A tryptophan on a β-strand lies at the heart of the site that a nanobody (VHH) covers on its target, a DUF1488 domain-containing protein from Alcaligenaceae. Around it are aliphatic side chains, a glutamate and a glutamine on the strands, and a short loop bearing a serine and a histidine. Every structure and binding outcome described here comes from computation, and none from experiment.

The target sequence is: MSVNNIVINDNAVNDRSAHVIWFEAAAGERTIQAGVSWEVLRARFGAGVEEASLLDAYHGHRRTLHALAERKFRESHPLPVLLSSADFPSERAGR

The starting nanobody is: QVQLVESGGGLVQAGGSLRLSCAASGFTVSTSWMGWYRQAPGKQRELVAAIFPNGGTPYADFVKGRFTISRGNAKNTVYLQMNSLSVEDTAVYYCATVLPSGSGSVLYIYWGQGTQVTVSS

Modelled complex:
């Protein structure tokens, strides 16, 4: 707990309509709004069905998710940056 | 079916104020991310303000404290109060949300038709 980043109360927020965990990431001096789908968290990051499990998966992989969001933002995607299954094409190919 | 209907735009003198409304149907505003965007002719659509399900409200840097996003959950509506308007705020303003498509493997941004805001000097 004390060794790594503790991100209990960051801006990560579950959206039950979009099936997304929303978060804010840095891109240089900018703060960017990003979201990762529940599907991605379940399929790639070990989440179960419950909100707490989705948030735990996000927090456990926050560094990776923030880096992906920044990269997608820099490719001129509009805000919010959306991380869905399409952003992980090697997983979709089954290899 | 998801619908977003913006209203409240119009012509206003510089220094004036407008309040935009976005009536939503087909989903629940109080538990959703909602955003206001604007697009001036020949420019890309840009995020102005957003409201997260937990009530957090980030703003674009150009807002400089002049605009406030809020929601009226009983009316399933999102608002943008715009104060101290300048000619540079002239644009079509769009309300937006994000919802999953089909099996949930793709996310879409859903847009309203937009409402024109024109600021005259």
């Amino acid at each position: 707990m004390s060794v790594n980043n503790i991100v209990i109360n960051d801006n990560a927020v579950n959206d039950r309509s979009a099936h997304v965990i929303w978060f804010e990431a840095a891109a240089g001096e900018r703060t960017i709004q990003a979201g990762v789908s529940w599907e991605v968290l379940r399929a790639r990051f070990g989440a179960g069905v419950e909100e707490a499990s989705l948030l735990d998966a996000y927090h456990g992989h926050r560094r990776t998710l923030h880096a992906l969001a920044e990269r997608k933002f820099r490719e001129s995607h509009p805000l919010p940056v959306l991380l869905s299954s399409a952003d992980f094409p090697s997983e979709r190919a089954g290899r | 079916q998801v619908q977003l209907v913006e209203s409240g735009g119009g012509l206003v003198q510089a220094g004036g104020s407008l309040r935009l409304s976005c009536a939503a149907s087909g989903f629940t505003v109080s538990t959703s991310w909602m955003g206001w965007y604007r697009q001036a002719p020949g420019k890309q659509r840009e995020l102005v303000a957003a409201i997260f399900p937990n009530g957090g409200t980030p703003y674009a840097d150009f807002v400089k404290g002049r605009f406030t996003i809020s929601r009226g959950n009983a009316k399933n509506t999102v608002y943008l109060q715009m104060n101290s308007l300048s000619v540079e705020d002239t644009a079509v303003y769009y309300c937006a949300t994000v919802l999953p498509s089909g099996s949930g493997s793709v996310l879409y941004i859903y847009w309203g038709q937009g409402t024109q805001v024109t600021v005259s000097s």

Numbering is sequential along each chain and follows no antibody scheme. In the starting model, binder residues W33, F52, P53 and V98 gather around that tryptophan, target W22. The binder's framework residues Y37 and L47 meet target L79, while CDR3 lies over target S17, A18, V20, S37 and L82. Each variant is compared with its parent, the best design up to that point.

The first replacement, N54S, shortens a CDR2 asparagine that rests against target V13. In this binder, N54S is predicted to reduce binding sharply. The variant has no reliably modelled pose, so its contacts cannot be read. Serine may be too short to cover the valine, or the asparagine may help shape the CDR2 turn.

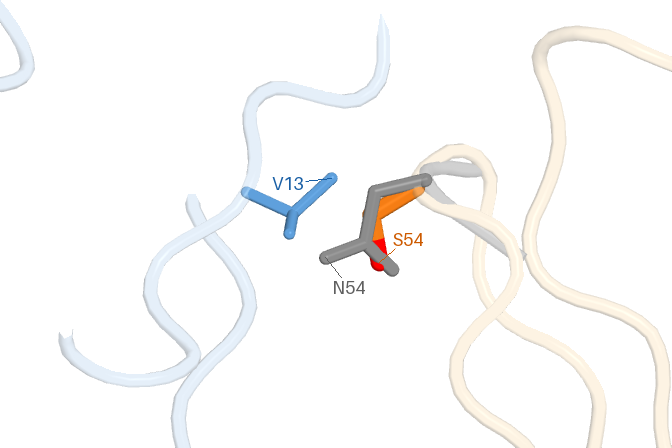
N54S is overlaid on the parent's pose near target V13, with the old side chain in gray, the new one in orange and the target in blue. Dashes in these pictures mark polar contacts in a single prediction; the text counts only contacts that most of the models share.

In CDR3, L99F puts an aromatic ring in place of a leucine that lies against target S17. What L99F produces is much weaker predicted binding. Again the model cannot place the binder with confidence. A rigid, nonpolar ring is plausibly hard to accommodate beside this small polar loop residue.

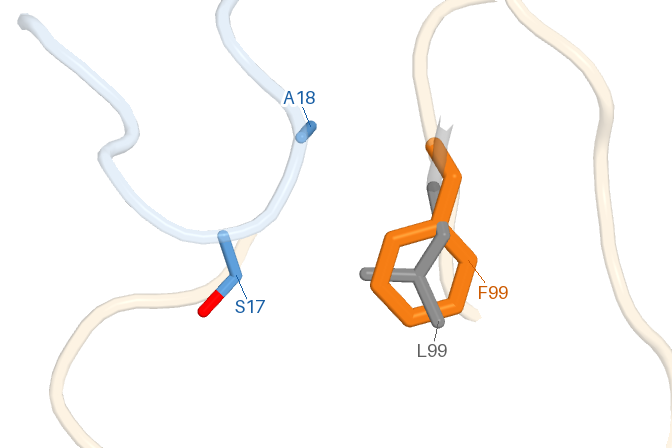
L99F is overlaid on the parent's pose beside target S17 and A18.

P58A removes the ring of a CDR2 proline that contacts target Q33. Applied to this binder, it yields a design predicted to be about equivalent to the parent. The pose shifts, and the alanine meets target I6 instead. The proline ring seems dispensable, but alanine offers no clear gain and is not kept.

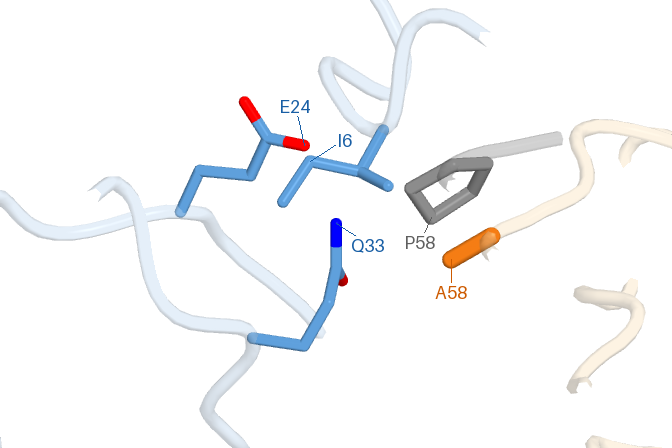
P58A is shown with target I6, E24 and Q33.

S32Y enlarges a CDR1 serine that forms a hydrogen bond to target S17. If the binder takes on S32Y, its engagement with the target is expected to be severely impaired. No dependable pose emerges. Tyrosine keeps a hydroxyl but carries it much farther from the backbone, and its ring probably crowds the target loop.

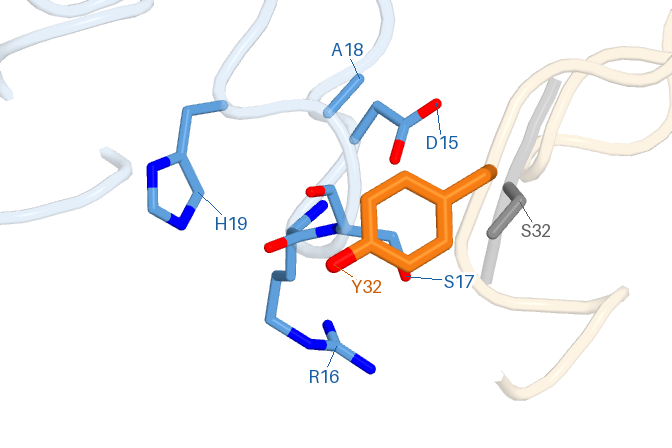
S32Y is overlaid on the parent's pose next to target residues D15 through H19.

P58N exchanges the proline lying against target Q33 for a small amide. Between this variant and the parent, the predicted advantage goes to the variant. The asparagine stays against Q33 and forms hydrogen bonds to both it and target E24. An amide can donate and accept hydrogen bonds, as the side chains of proline and alanine cannot, which likely suits this polar patch. P58N is carried forward.

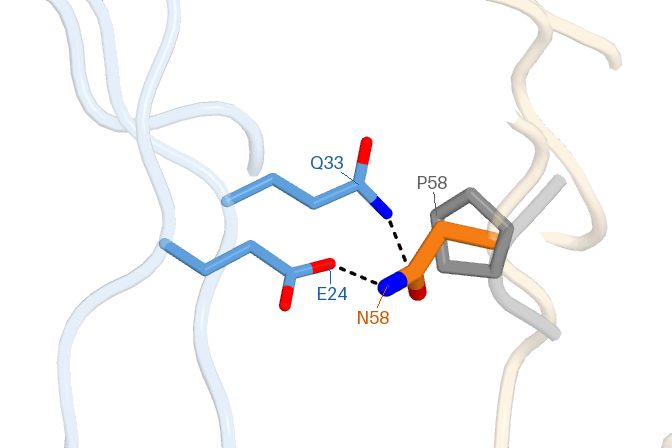
P58N is shown with target E24 and Q33.

G104Q adds a side chain to a CDR3 glycine that only grazes target E39. In this binder, G104Q does not appreciably alter predicted binding. The glutamine forms a hydrogen bond to target H19, but the cost of ordering and desolvating a flexible side chain may cancel the benefit. The glycine stays.

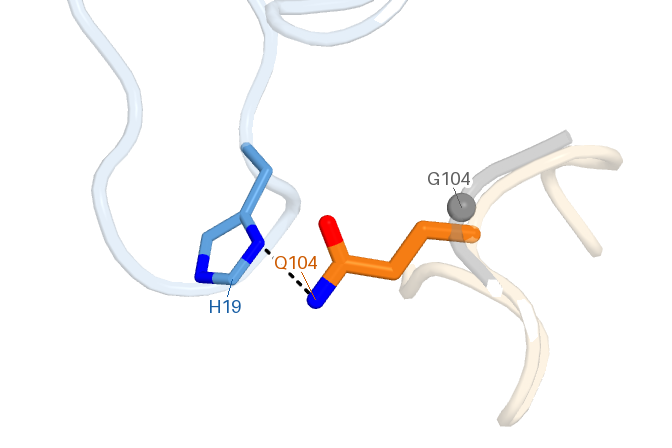
G104Q is shown with target H19.

The next variant combines G56R in CDR2 with V106Q in CDR3, at positions where neither old residue keeps a steady contact with the target. What the pair produces is tighter modelled binding. The arginine forms a salt bridge with target E24, whereas the glutamine merely brushes target S84. Charge pairing is the more obvious explanation, though neither replacement is tested alone and the credit cannot be divided. Both join P58N in the parent.

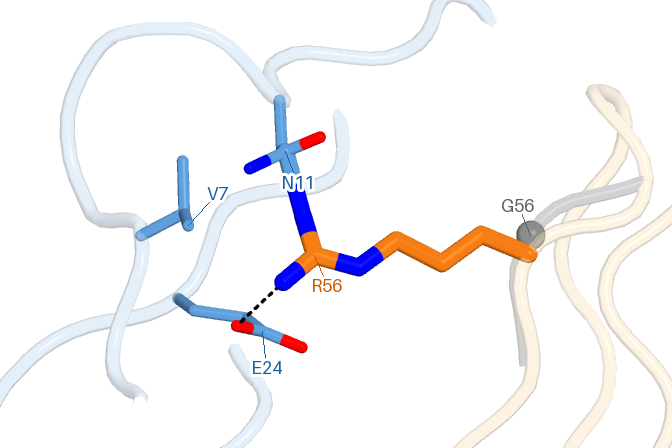
G56R is shown with target V7, N11 and E24.

F52I and G104H also come together. The CDR2 phenylalanine lies against target W22 and Q33, while the CDR3 glycine scarcely reaches target E39. Applied to this binder, the pair yields a looser predicted complex. The isoleucine contacts target V13 rather than W22 and Q33, binder N58 no longer nestles against Q33, and the histidine settles on target H19. Losing the aromatic contact with the tryptophan is a plausible cause, but the histidine may share the responsibility. Neither is kept.

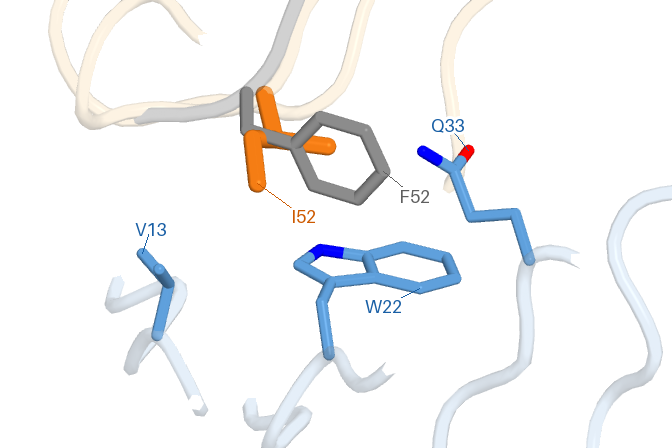
F52I is shown with target V13, W22 and Q33.

S105N alters a CDR3 serine in glancing contact with target E39, S84 and S85. If the binder takes on S105N, its engagement is expected to be preserved. The asparagine skims the same residues and target A86, while binder L107 loses its contact with target S37. So loose an association probably gives the amide little to do, and the parent is unchanged.

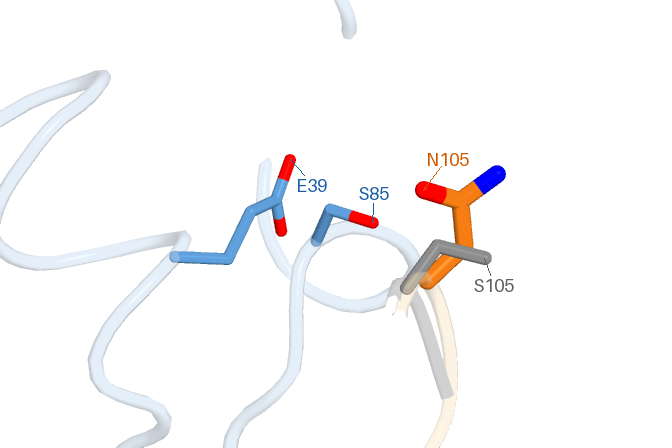
S105N is shown with target E39 and S85.

L107W enlarges a CDR3 leucine seated on target V20, S37 and L82. Here the computed advantage lies with the parent, by a wide margin. The tryptophan retains those partners, adds target A18 and S84, and forms a hydrogen bond to the A18 backbone. These contacts do not explain the loss. The indole may be too large to fit without straining the surrounding interface, a reminder that touching more of a target need not mean fitting it better.

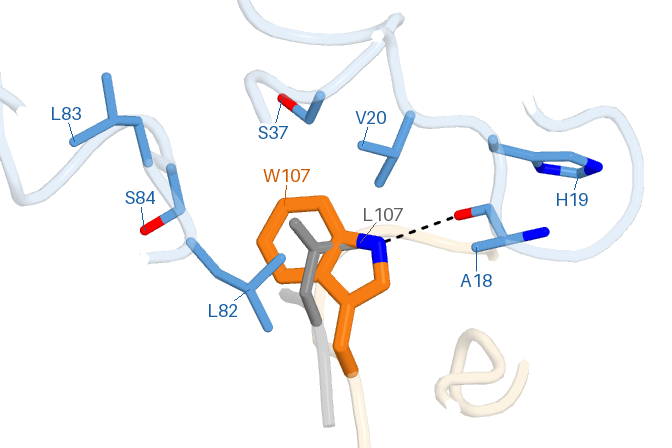
L107W is shown among target A18, V20, S37, L82 and S84.

L99R gives a long, charged side chain to the CDR3 position where leucine rests on target S17. In this binder, L99R boosts predicted binding. The arginine forms hydrogen bonds to both the side chain and the backbone of S17, while binder S32 gives up its own bond to that serine. The contrast with phenylalanine suggests that a large residue can suit this position if it is flexible and donates hydrogen bonds. L99R is carried forward.

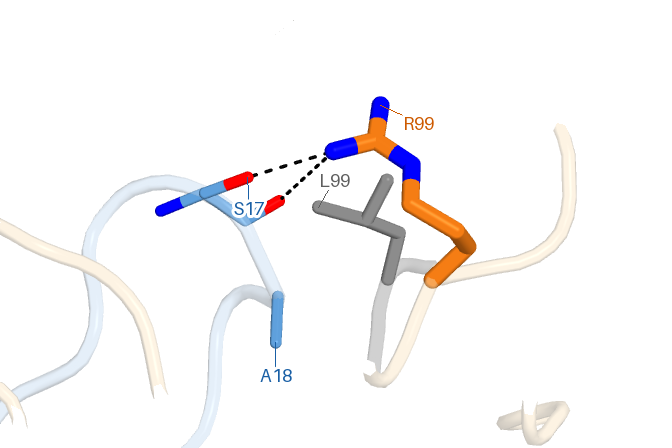
L99R is shown with target S17 and A18.

N58L substitutes a hydrocarbon of similar size for the asparagine, which in the current parent lies against target Q33 and forms a hydrogen bond to it. What N58L produces is far weaker computed binding. The leucine hardly reaches Q33, and the return of the bond between binder S32 and target S17 does not compensate. Taken with proline and alanine, this points to polar chemistry, more than bulk, as the asset at position 58.

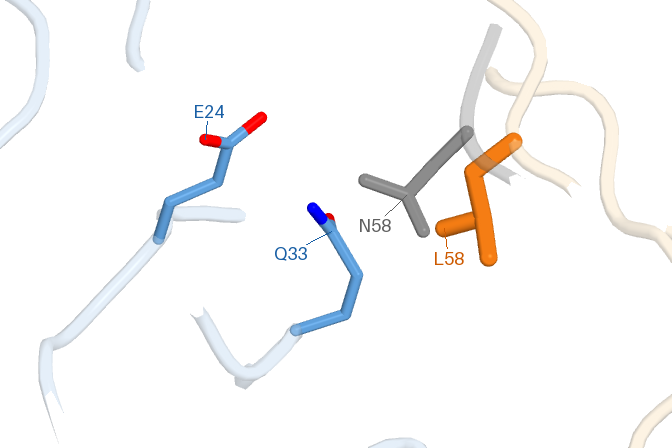
N58L is shown with target E24 and Q33.

S105D places a negative charge on the CDR3 serine, which now engages target S85 through backbone hydrogen bonds. Applied to this binder, it yields a design modelled as roughly the parent's equal. The bonds disappear, leaving the aspartate in light contact with target E39, S84 and S85. They apparently contribute little net stability. The serine is retained.

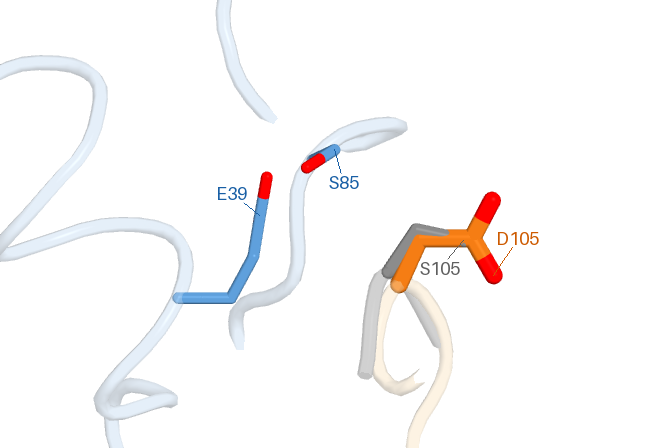
S105D is shown with target E39 and S85.

L107Y brings a phenol ring to the leucine's seat on target V20, S37 and L82. With L107Y, the binder's engagement is predicted to be impaired. The tyrosine keeps V20 and S37, trades L82 for target S84, and forms a hydrogen bond to the backbone of target H19. Binder S32 also regains its bond to target S17. As with tryptophan, new polar contacts seem unable to pay for excess bulk, although the smaller ring costs less.

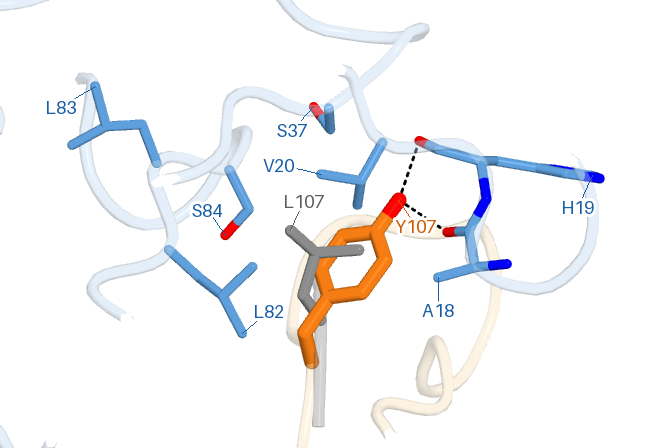
L107Y is shown among target H19, V20, S37, L82 and S84.

F52E puts a carboxylate where the CDR2 phenylalanine now spans target V13, W22 and Q33. The predicted advantage falls heavily to the parent. The glutamate makes only marginal contact with V13 and W22. Binder R56 gains packing against target E24, but binder V98 loses target A18 and binder R99 loses its bond to the target S17 backbone. A charge is probably a poor substitute for a ring on this largely nonpolar surface, and the disturbance appears to reach CDR3.

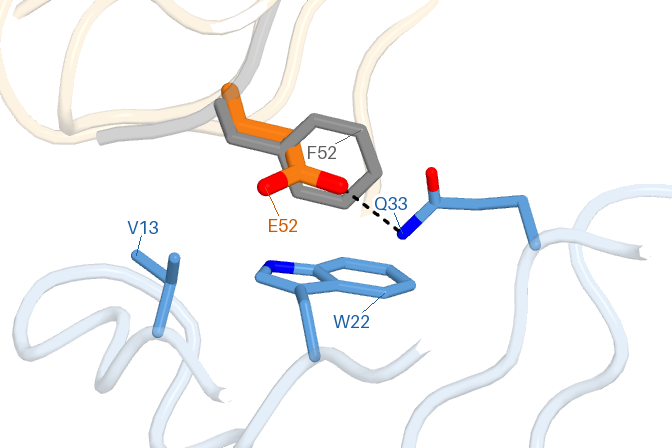
F52E is shown with target V13, W22 and Q33.

F27H and L107P change a CDR1 phenylalanine at the fringe of target S17 and the CDR3 leucine on target V20, S37 and L82. In this binder, the pair leaves predicted binding essentially unaltered. The histidine remains peripheral, and the proline holds V20 and S37 but not L82. Target S17 gains a hydrogen bond from binder S32 and loses its side-chain bond with binder R99. A compact nonpolar residue seems acceptable at 107, although the two replacements could offset each other. Neither is adopted.

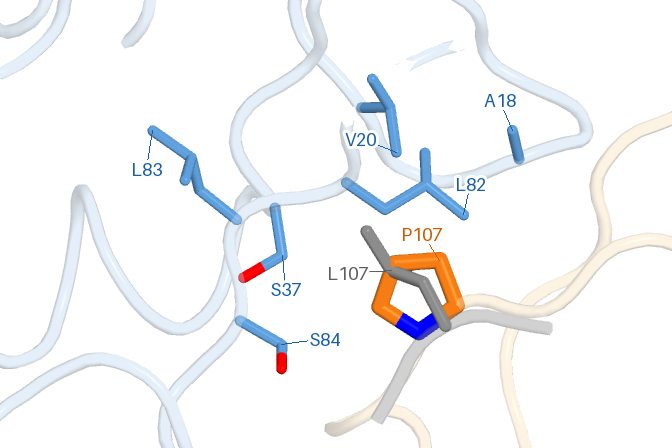
L107P is shown among target V20, S37, L82 and their neighbours.

P100I exchanges a CDR3 proline, now lying against target A18 and H19, for a branched aliphatic residue. What P100I produces is much the same modelled binding. The isoleucine covers the same residues. Binder R99 loses its hydrogen bonds to target S17, while binder S32 bonds to that serine and binder S105 gains a backbone hydrogen bond with target S84. The gains and losses may simply balance, and the proline stays.

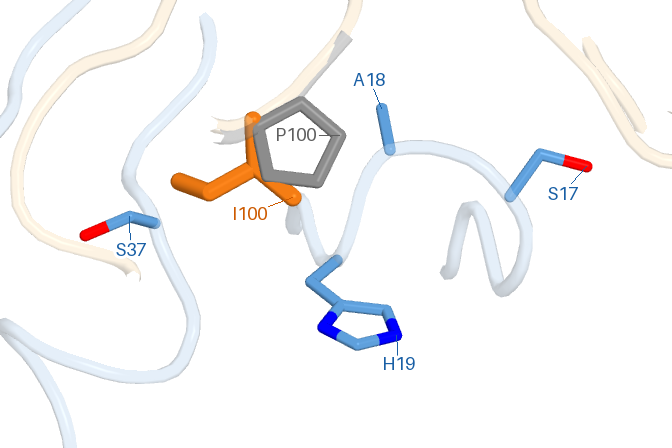
P100I is shown with target S17, A18, H19 and S37.

S105Y installs an aromatic ring at the serine that shares backbone hydrogen bonds with target S85. Applied to this binder, it yields a design with predicted affinity close to the parent's. The tyrosine rests on target S85 and A86, with backbone hydrogen bonds extending from target S84 to A86. Since amide, acid and ring all fare alike, this position probably lies at an accommodating edge of the interface. The replacement is not kept.

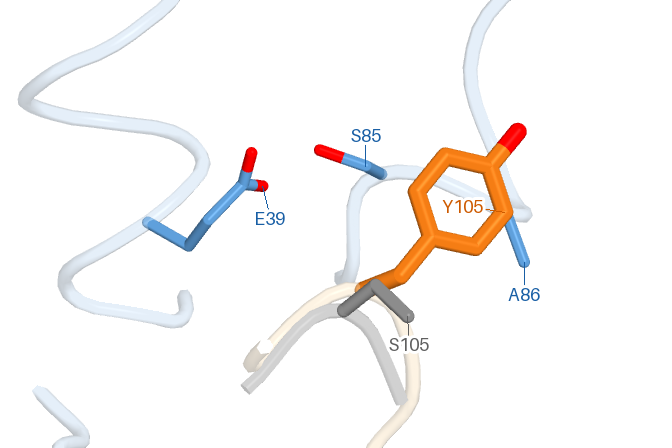
S105Y is shown with target E39, S85 and A86.

The best design of the series carries G56R, P58N, L99R and V106Q. It is predicted to bind far better than the starting nanobody, and its interface is modelled with confidence.

Its sequence is: QVQLVESGGGLVQAGGSLRLSCAASGFTVSTSWMGWYRQAPGKQRELVAAIFPNGRTNYADFVKGRFTISRGNAKNTVYLQMNSLSVEDTAVYYCATVRPSGSGSQLYIYWGQGTQVTVSS

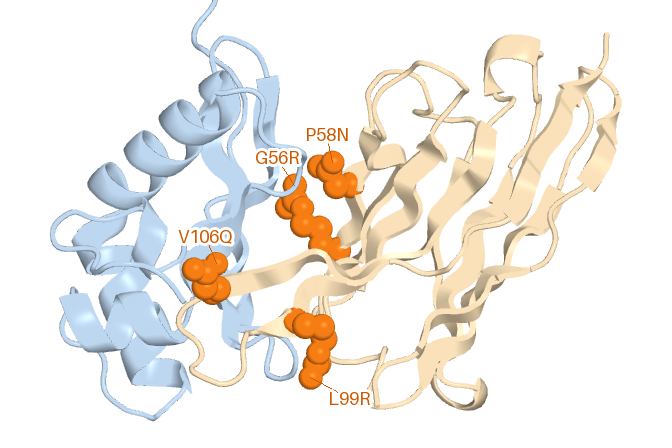
The whole complex shows the target in pale blue and the binder in pale orange, with the side chains introduced by G56R, P58N, L99R and V106Q as orange spheres.

Against this target, the predictions favor a closely fitted nonpolar centre with matched polar groups around it. An aromatic residue at binder position 52 covers target V13 and W22, and a modest aliphatic residue such as leucine at 107 fits over target V20 and S37. Binder W33, P53 and V98 complete the enclosure of W22, and binder Y37 and L47 hold target L79, though no variant tests these positions. Around the centre, the models prefer an amide at 58 for target Q33 and an arginine at 99 for target S17. They also favor an arginine at 56 facing target E24, with the caveat that it is assessed only together with V106Q.

The predictions argue against large aromatic rings at binder positions 32, 99 and 107, an acid at 52, a nonpolar residue at 58, and shortening N54 to serine. Positions 100 and 105 tolerate the replacements tried, as 104 tolerates glutamine, but the contacts added there bring no clear gain in predicted binding.